# Substitutions in a minibinder against the penicillinase repressor

The starting design was a 92-residue, four-helix minibinder that lay against a largely helical surface of the penicillinase repressor from Eubacteriales.

Target sequence: MISLFEKEEAVMYTIWNIGHPCVISDILKTNPELNRNTVVKVLKTLTSKGYIKVDSIIKTATRTGRGYIPIIQQEDYEEQKQLMSMIVESSTPQDGILQYCSTLANGKHLDAAFIDEMERLFDNLKSKES

Starting binder sequence: SVDFAGMSKEELIDYSRDRAEEAGRGSFPEELMEYLESLSLEEMMDLARSVVRLLRRFERRGRRRGSRRSRPVPRIVQFALYYLAYLILARM

In silico complex, binder last:
Amino acid sequence: MISLFEKEEAVMYTIWNIGHPCVISDILKTNPELNRNTVVKVLKTLTSKGYIKVDSIIKTATRTGRGYIPIIQQEDYEEQKQLMSMIVESSTPQDGILQYCSTLANGKHLDAAFIDEMERLFDNLKSKES
Amino acid sequence: SVDFAGMSKEELIDYSRDRAEEAGRGSFPEELMEYLESLSLEEMMDLARSVVRLLRRFERRGRRRGSRRSRPVPRIVQFALYYLAYLILARM
């Protein structure tokens, strides 16, 4: 997942907030601090970075153009951004990863099935050494 | 549940790679991958064990608080663990 500059992130949050395939006019209406020339340029960049794709061509009386949808979901972006920021801020990347995992202590209870699988997976790796 | 003991090394490599790809939804965090690839085999194992132990500790803490709903482990952590398993197996 390639990082985003400030204006690119602002457009992504606008697209996630809209919640349906959106044309440029939807974005400008939802976030009026953005101008059209910026949005056009940013949508091209976000497409090349793999954040969005054209889902459809929209042709209604009031909405025309390429309908964009996110490929990368808001939750996944925020999780990665938080992890990477903790890695950068820590003295070692290992400490950053462990600190990120520690933030999970105060959330809802974690799904045990995945953790069960990870314990079994890593317990079985050494037996495969030839 | 998956029987890892009965799987060949090659089957586990494929499994771990495929699960990492699924967790990343086709978009891999390149900076994280580069970091994990730079670790020694011993460092990979130590990191994976530390992460899994922390997740288990927090899963147990959440159960004791009586929450009816569980949430999945964040996809970025799922990716990191499956990718570590893949790297460890590939280097053995």
């Amino acid at each position: 997942m390639i990082s985003l500059f400030e204006k690119e992130e602002a457009v992504m949050y606008t697209i996630w907030n809209i919640g349906h395939p959106c044309v440029i006019s939807d974005i400008l209406k939802t976030n009026p601090e953005l101008n059209r020339n910026t949005v056009v340029k940013v949508l091209k960049t976000l497409t090349s970075k793999g954040y969005i794709k054209v889902d459809s061509i929209i042709k209604t009386a009031t909405r025309t153009g390429r309908g964009y949808i996110p490929i990368i979901q808001q939750e996944d972006y925020e999780e990665q951004k938080q992890l990477m920021s903790m890695i950068v801020e820590s003295s070692t990347p290992q400490d950053g990863i462990l600190q990120y995992c520690s933030t999970l202590a105060n959330g809802k209870h974690l799904d045990a099935a995945f953790i069960d699988e990870m314990e079994r997976l890593f317990d079985n790796l050494k037996s495969k050494e030839s | 549940s998956v029987d890892f003991a009965g799987m060949s090394k090659e089957e586990l490599i494929d499994y771990s790679r495929d699960r990492a790809e699924e967790a990343g939804r086709g978009s891999f965090p390149e900076e994280l991958m580069e970091y994990l690839e730079s670790l020694s085999l011993e460092e990979m194992m130590d990191l994976a064990r530390s992460v899994v132990r922390l997740l288990r500790r927090f899963e147990r803490r959440g159960r004791r608080r009586g929450s009816r709903r569980s949430r999945p482990v964040p996809r970025i952590v799922q990716f990191a663990l499956y990718y570590l398993a893949y790297l460890i197996l590939a280097r053995m």

Binder helices 3 and 4 covered a hydrophobic stretch including target L98, F114, M118 and F122, while the loop before helix 2 approached target M1 and D76. All structures and effects described here were computed, not measured. Each mutant was built on the baseline, the best design so far, and its substitutions were carried forward only if predicted binding improved.

## L54Q and F58Y

Following L54Q and F58Y, the binder was predicted to bind about as tightly as the baseline. In helix 3, Q54 still touched target L98 and C101 and added a hydrogen bond to the L98 backbone. Y58 preserved the ring's contacts with target S102 and A105 and also reached C101.

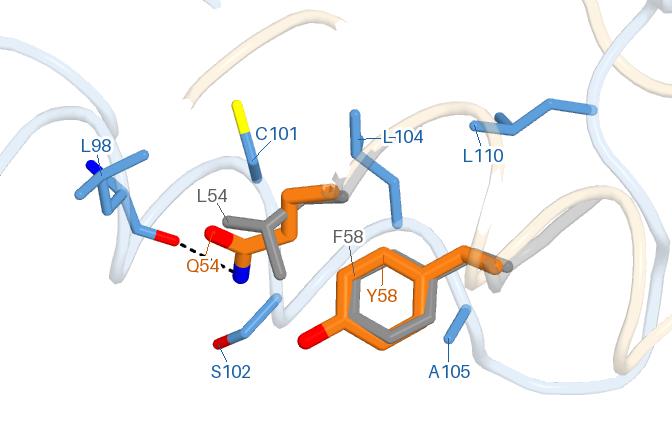
L54Q and F58Y near target L98, C101, S102 and A105, with old side chains gray, new ones orange and target residues blue. Dashes in these pictures mark polar contacts in a single prediction; the discussion ignores those that don't recur across predictions.

## R25E

One would expect the R25E mutant to bind about as tightly as the baseline. Reversing this loop residue's charge removed a salt bridge to target D76 and left only a glancing contact with target I71, suggesting that the bridge contributed little.

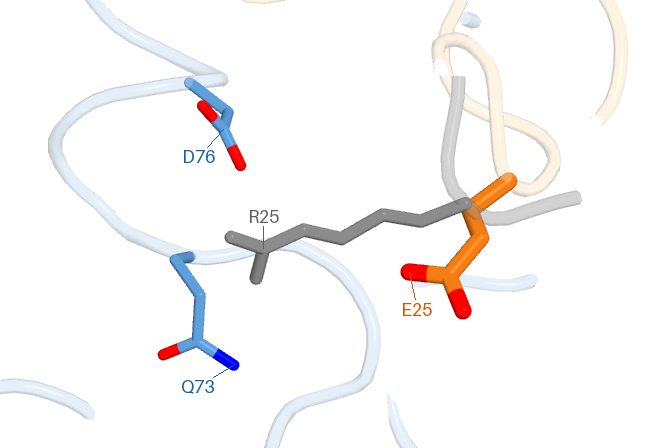
R25E with target Q73 and D76.

## K9R and L47F

The complex bearing K9R and L47F was predicted to be looser than the baseline complex. R9 in helix 1 still met target K128, and F47 in helix 3 still met target Q94 and I97. These unchanged partners did not explain the decline, and neither substitution was tested alone.

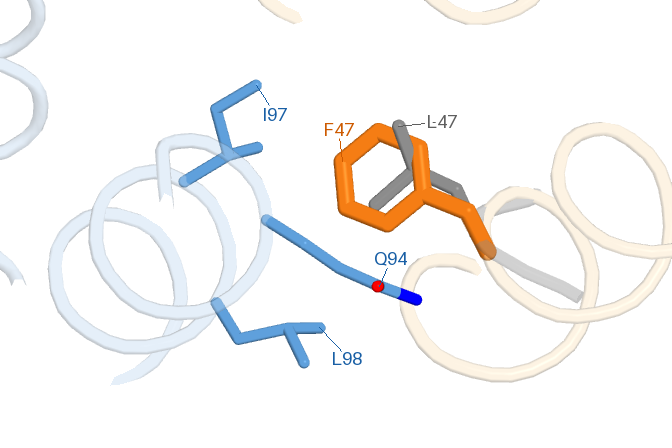
L47F beside target Q94, I97 and L98.

## R19E and F58W

With R19E and F58W, predicted binding stayed near the baseline. Position 19 in helix 1 made no lasting target contact in either form. W58 remained against target S102 and A105 and hydrogen-bonded to the C101 backbone, so the site apparently accommodated a larger ring.

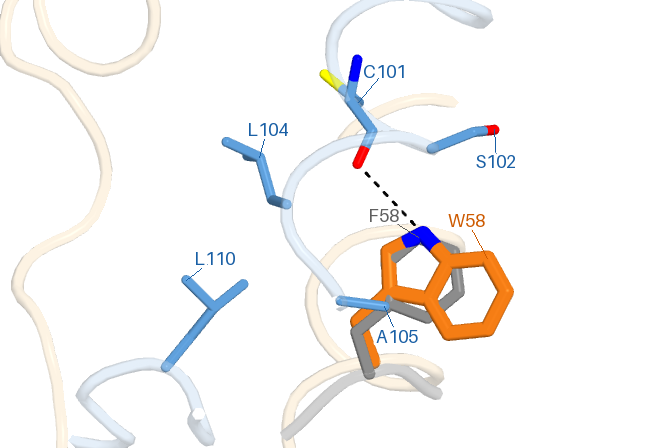
F58W with target C101, S102 and A105.

## P74S

The P74S mutant would be expected to match the baseline in affinity. Just before helix 4, proline had touched target E79 and L104, whereas serine kept only L104. The rigid ring therefore seemed dispensable.

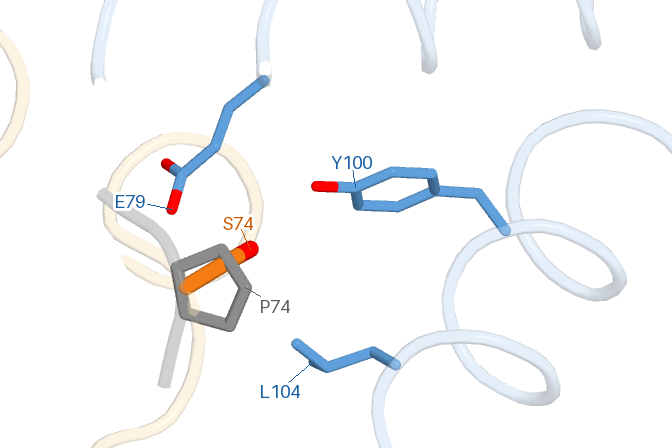
P74S near target E79, Y100 and L104.

## Q78R

The modelled complex carrying Q78R was about as tight as the baseline complex. Both residues rested against target F114 from helix 4, plausibly because both offer methylene groups beneath a polar tip.

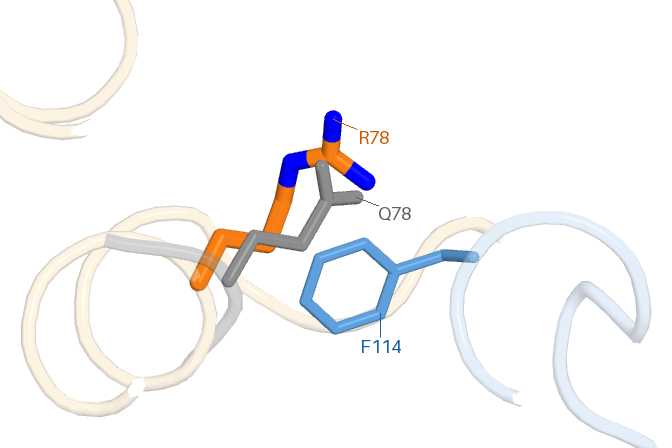
Q78R beside target F114.

## S16D

Following S16D, the binder was predicted to bind less tightly than the baseline. The helix 1 serine had grazed target L121; aspartate made no steady contact, and binder F4 lost its packing against target E117, R120 and N124. A charge near this hydrophobic patch may have unsettled the binder's N-terminal segment.

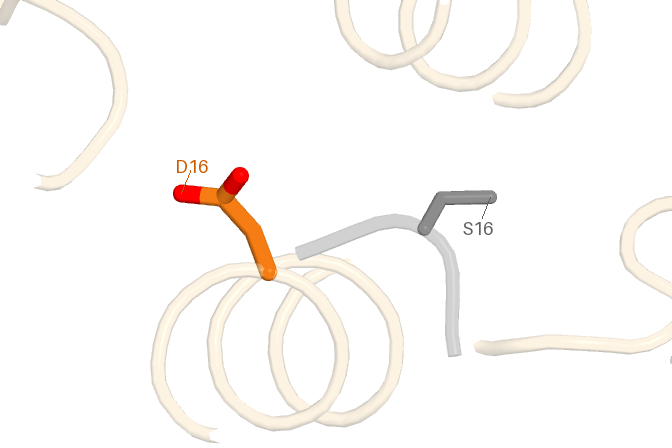
S16D, with the old binder laid onto the new pose.

## S27L

One would expect the S27L mutant to bind more tightly than the baseline. The loop serine had only brushed target M1 and I72, but leucine lay against target D76 and Q80, probably burying more surface. Binder R71 gained a salt bridge to target E79, while binder R25 lost its bridge to D76. This mutant became the baseline.

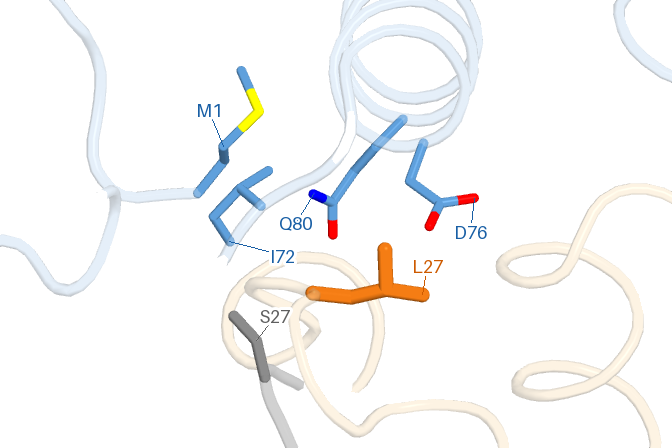
S27L among target M1, I72, D76 and Q80.

## A48Y and E59R

The complex bearing A48Y and E59R was predicted to differ little from the baseline. In helix 3, Y48 kept target F122 and added packing and a backbone hydrogen bond at M118. R59 gave up target L110 but formed salt bridges with D116 and E119. Lost hydrogen bonds between the binder's N-terminal backbone and target K128 may have offset these gains.

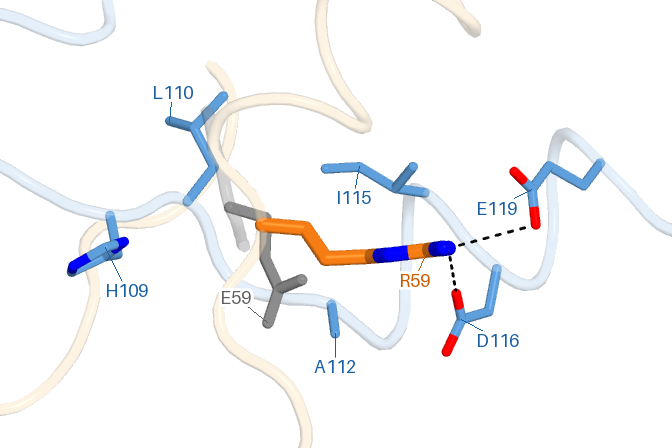
E59R with target L110, I115, D116 and E119.

## R56N

After R56N, computed binding remained about level with the baseline. This helix 3 position stayed against target I115 but exchanged salt bridges with D116 and E119 for a hydrogen bond to E119. Its positive charge appeared unnecessary.

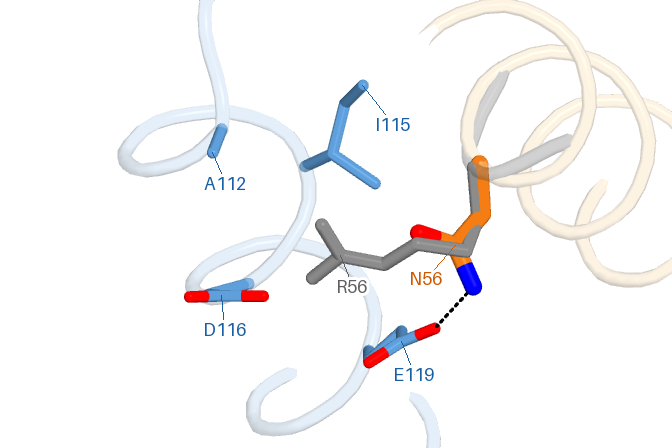
R56N near target I115, D116 and E119.

## R56L

The R56L mutant would be expected to bind about as well as the baseline. Leucine retained the contact with target I115 without replacing the salt bridges. Exposed ion pairs compete with water and often yield little net benefit, which would fit both substitutions at this position.

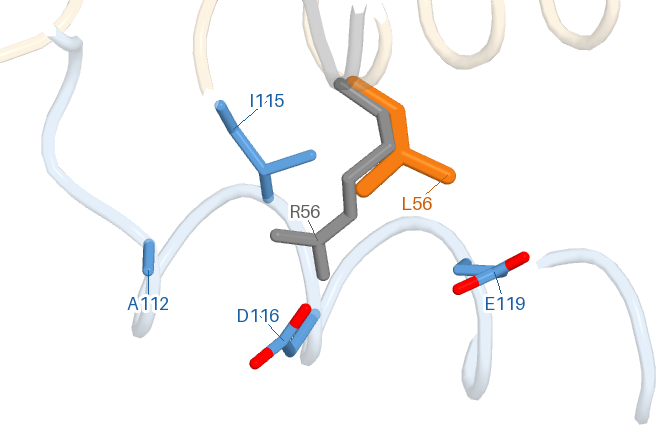
R56L near target I115, D116 and E119.

## I76T and M92D

The complex bearing I76T and M92D was predicted to be far looser than the baseline complex. In helix 4, the smaller, more polar T76 kept target L83 but lost Q80. At the binder's C-terminus, D92 abandoned methionine's contacts with target L125 and E129, perhaps repelled by the glutamate. Both substitutions removed nonpolar surface, and their effects could not be separated.

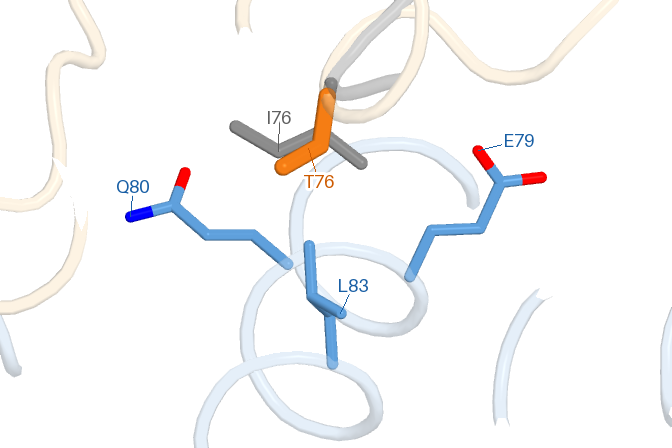
I76T with target E79, Q80 and L83.

## S16W and L81F

Following S16W and L81F, the binder was predicted to bind much as the baseline did. W16 reached target E117 and L121, while F81 in helix 4 kept target F114 and M118 but traded F122 for L121. Backbone hydrogen bonds to target K128 were lost. Set beside S16D, this suggested that position 16 tolerated bulk better than negative charge.

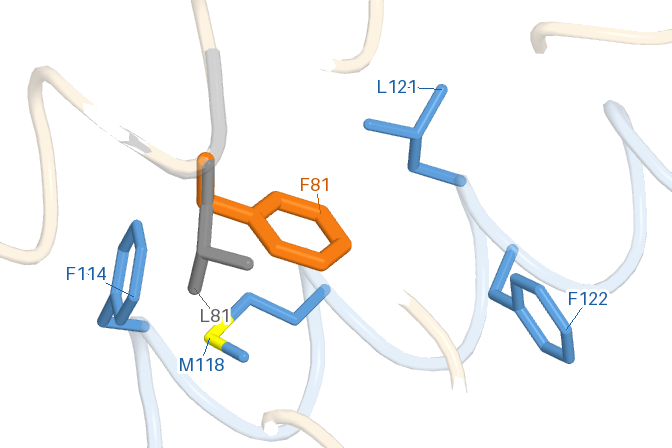
L81F among target F114, M118, L121 and F122.

## V52Y and R63W

One would expect the mutant with V52Y and R63W to bind roughly as tightly as the baseline. In helix 3, Y52 met target M118, E119 and F122 as valine had, and W63, like arginine, only skimmed target H109. The larger side chains found no new partners.

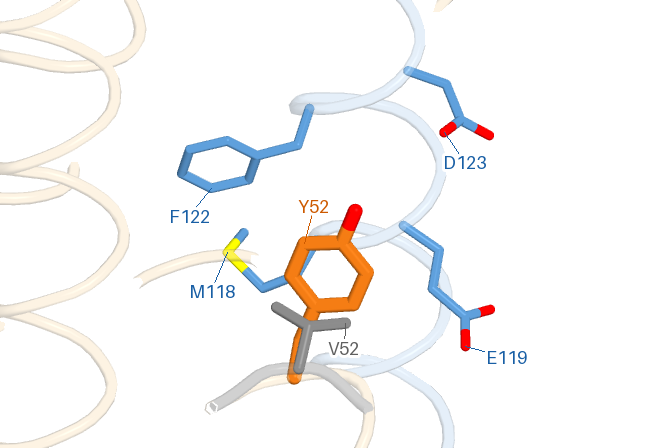
V52Y beside target M118, E119 and F122.

## L27R and F28L

The modelled complex carrying L27R and F28L was looser than the baseline complex. R27 left target D76 and Q80 to hydrogen-bond with the K49 backbone. L28 made a backbone hydrogen bond with target M1 but lacked phenylalanine's packing against M1, I2, Y51 and I72 and its backbone bond to Q80. The loop probably lost its close fit through either or both substitutions.

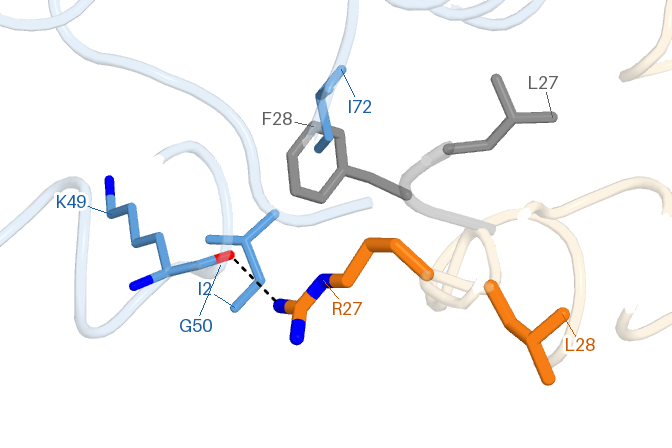
L27R and F28L near target I2, K49 and I72, with the old binder laid onto the new pose.

## Y35I and F58I

With Y35I and F58I, the binder was predicted to bind more tightly than the baseline. I35 in helix 2 kept target I87 and P93 while releasing M84. I58 kept target A105 and shifted from S102 to L104 and L110, and binder L55 gained target C101. Branched aliphatic side chains may have fitted these nonpolar patches better than rings, although neither substitution could be credited alone. Both entered the baseline.

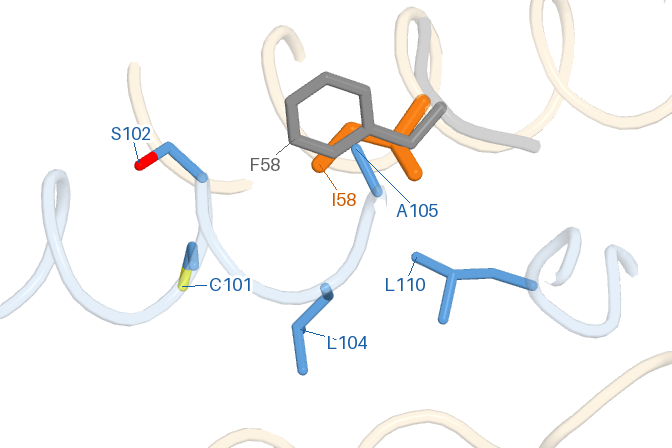
F58I with target S102, L104, A105 and L110.

## A5S and R63S

The mutant with A5S and R63S would be expected to bind about as tightly as the baseline. The backbone hydrogen bond from loop position 5 moved from target K128 to N124, apparently an even exchange. Position 63 remained marginal to target H109.

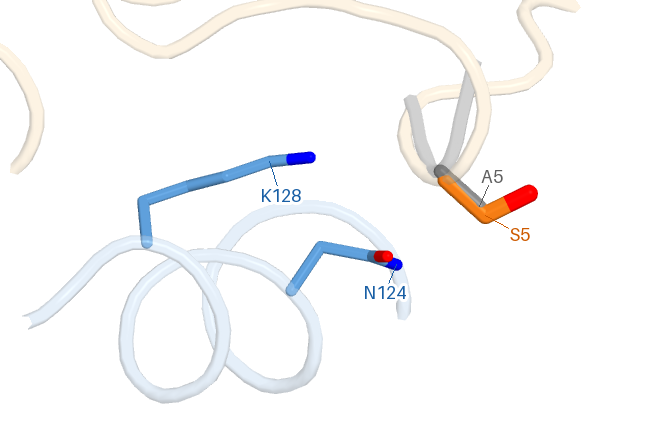
A5S near target N124 and K128.

## L27I and F28Q

The complex bearing L27I and F28Q was predicted to be tighter than the baseline complex. I27 kept target D76 but not Q80. Q28 lost target Y51, yet preserved the packing against M1, I2 and I72 and the backbone bond to Q80, and added hydrogen bonds to the backbones of I2 and K49. An amide can both donate and accept hydrogen bonds, which may have suited these target loops, though its effect was not isolated. The pair was carried forward.

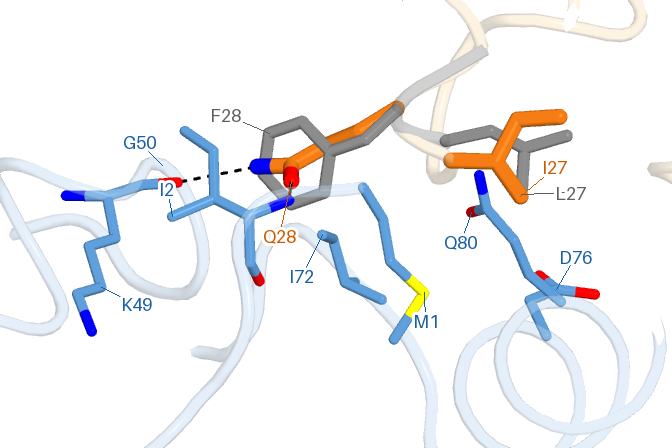
L27I and F28Q among target M1, I2, K49, I72, D76 and Q80.

## S70N

Following S70N, predicted binding was about the same as for the baseline. This loop position drew back from target H109, while binder R63 and the backbone of binder R69 engaged that histidine, possibly compensating.

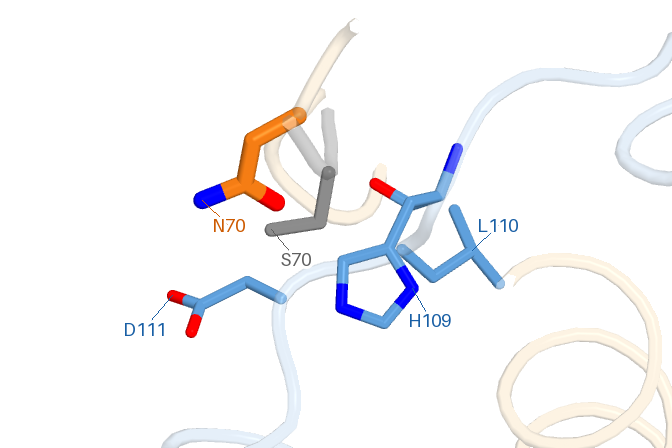
S70N beside target H109, L110 and D111.

## The resulting design and the target's preferences

The best design carried S27I, F28Q, Y35I and F58I relative to the start and was predicted to bind far more tightly, with a confidently modelled interface.

Final binder sequence: SVDFAGMSKEELIDYSRDRAEEAGRGIQPEELMEILESLSLEEMMDLARSVVRLLRRIERRGRRRGSRRSRPVPRIVQFALYYLAYLILARM

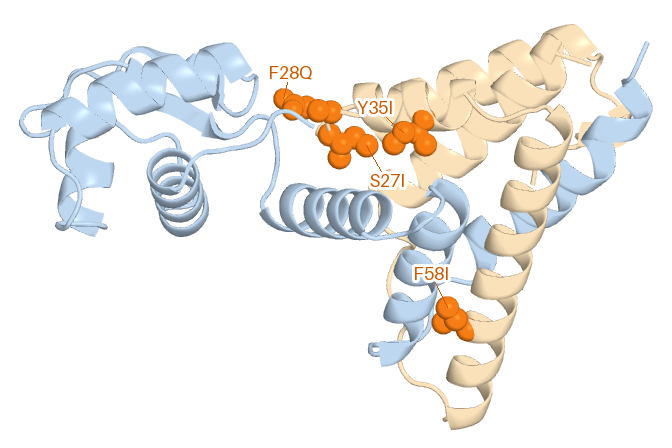
The whole final complex, with the target pale blue, the binder pale orange and side chains that differ from the start as orange spheres.

The predictions favored a broad hydrophobic interface. Binder L81, Y82, A85, I88 and M92 covered target F114, M118, L121, F122 and L125, binder L47, L54 and L55 lined target I97, L98, C101 and I115, and binder F4 lay against target L121 and its neighbours. Isoleucines at binder positions 35 and 58 were favored together. In the binder loop, the preferred combination was a branched nonpolar residue at 27, against target D76, and glutamine at 28, reaching the target backbone.

The predictions disfavored aspartate at binder position 16, the pairs K9R with L47F and L27R with F28L, and especially the polar pair I76T with M92D. Mutants that added salt bridges or aromatic bulk brought no net gain. Overall, the predictions favored closely fitting aliphatic side chains, with hydrogen-bonding groups where the target's backbone was within reach.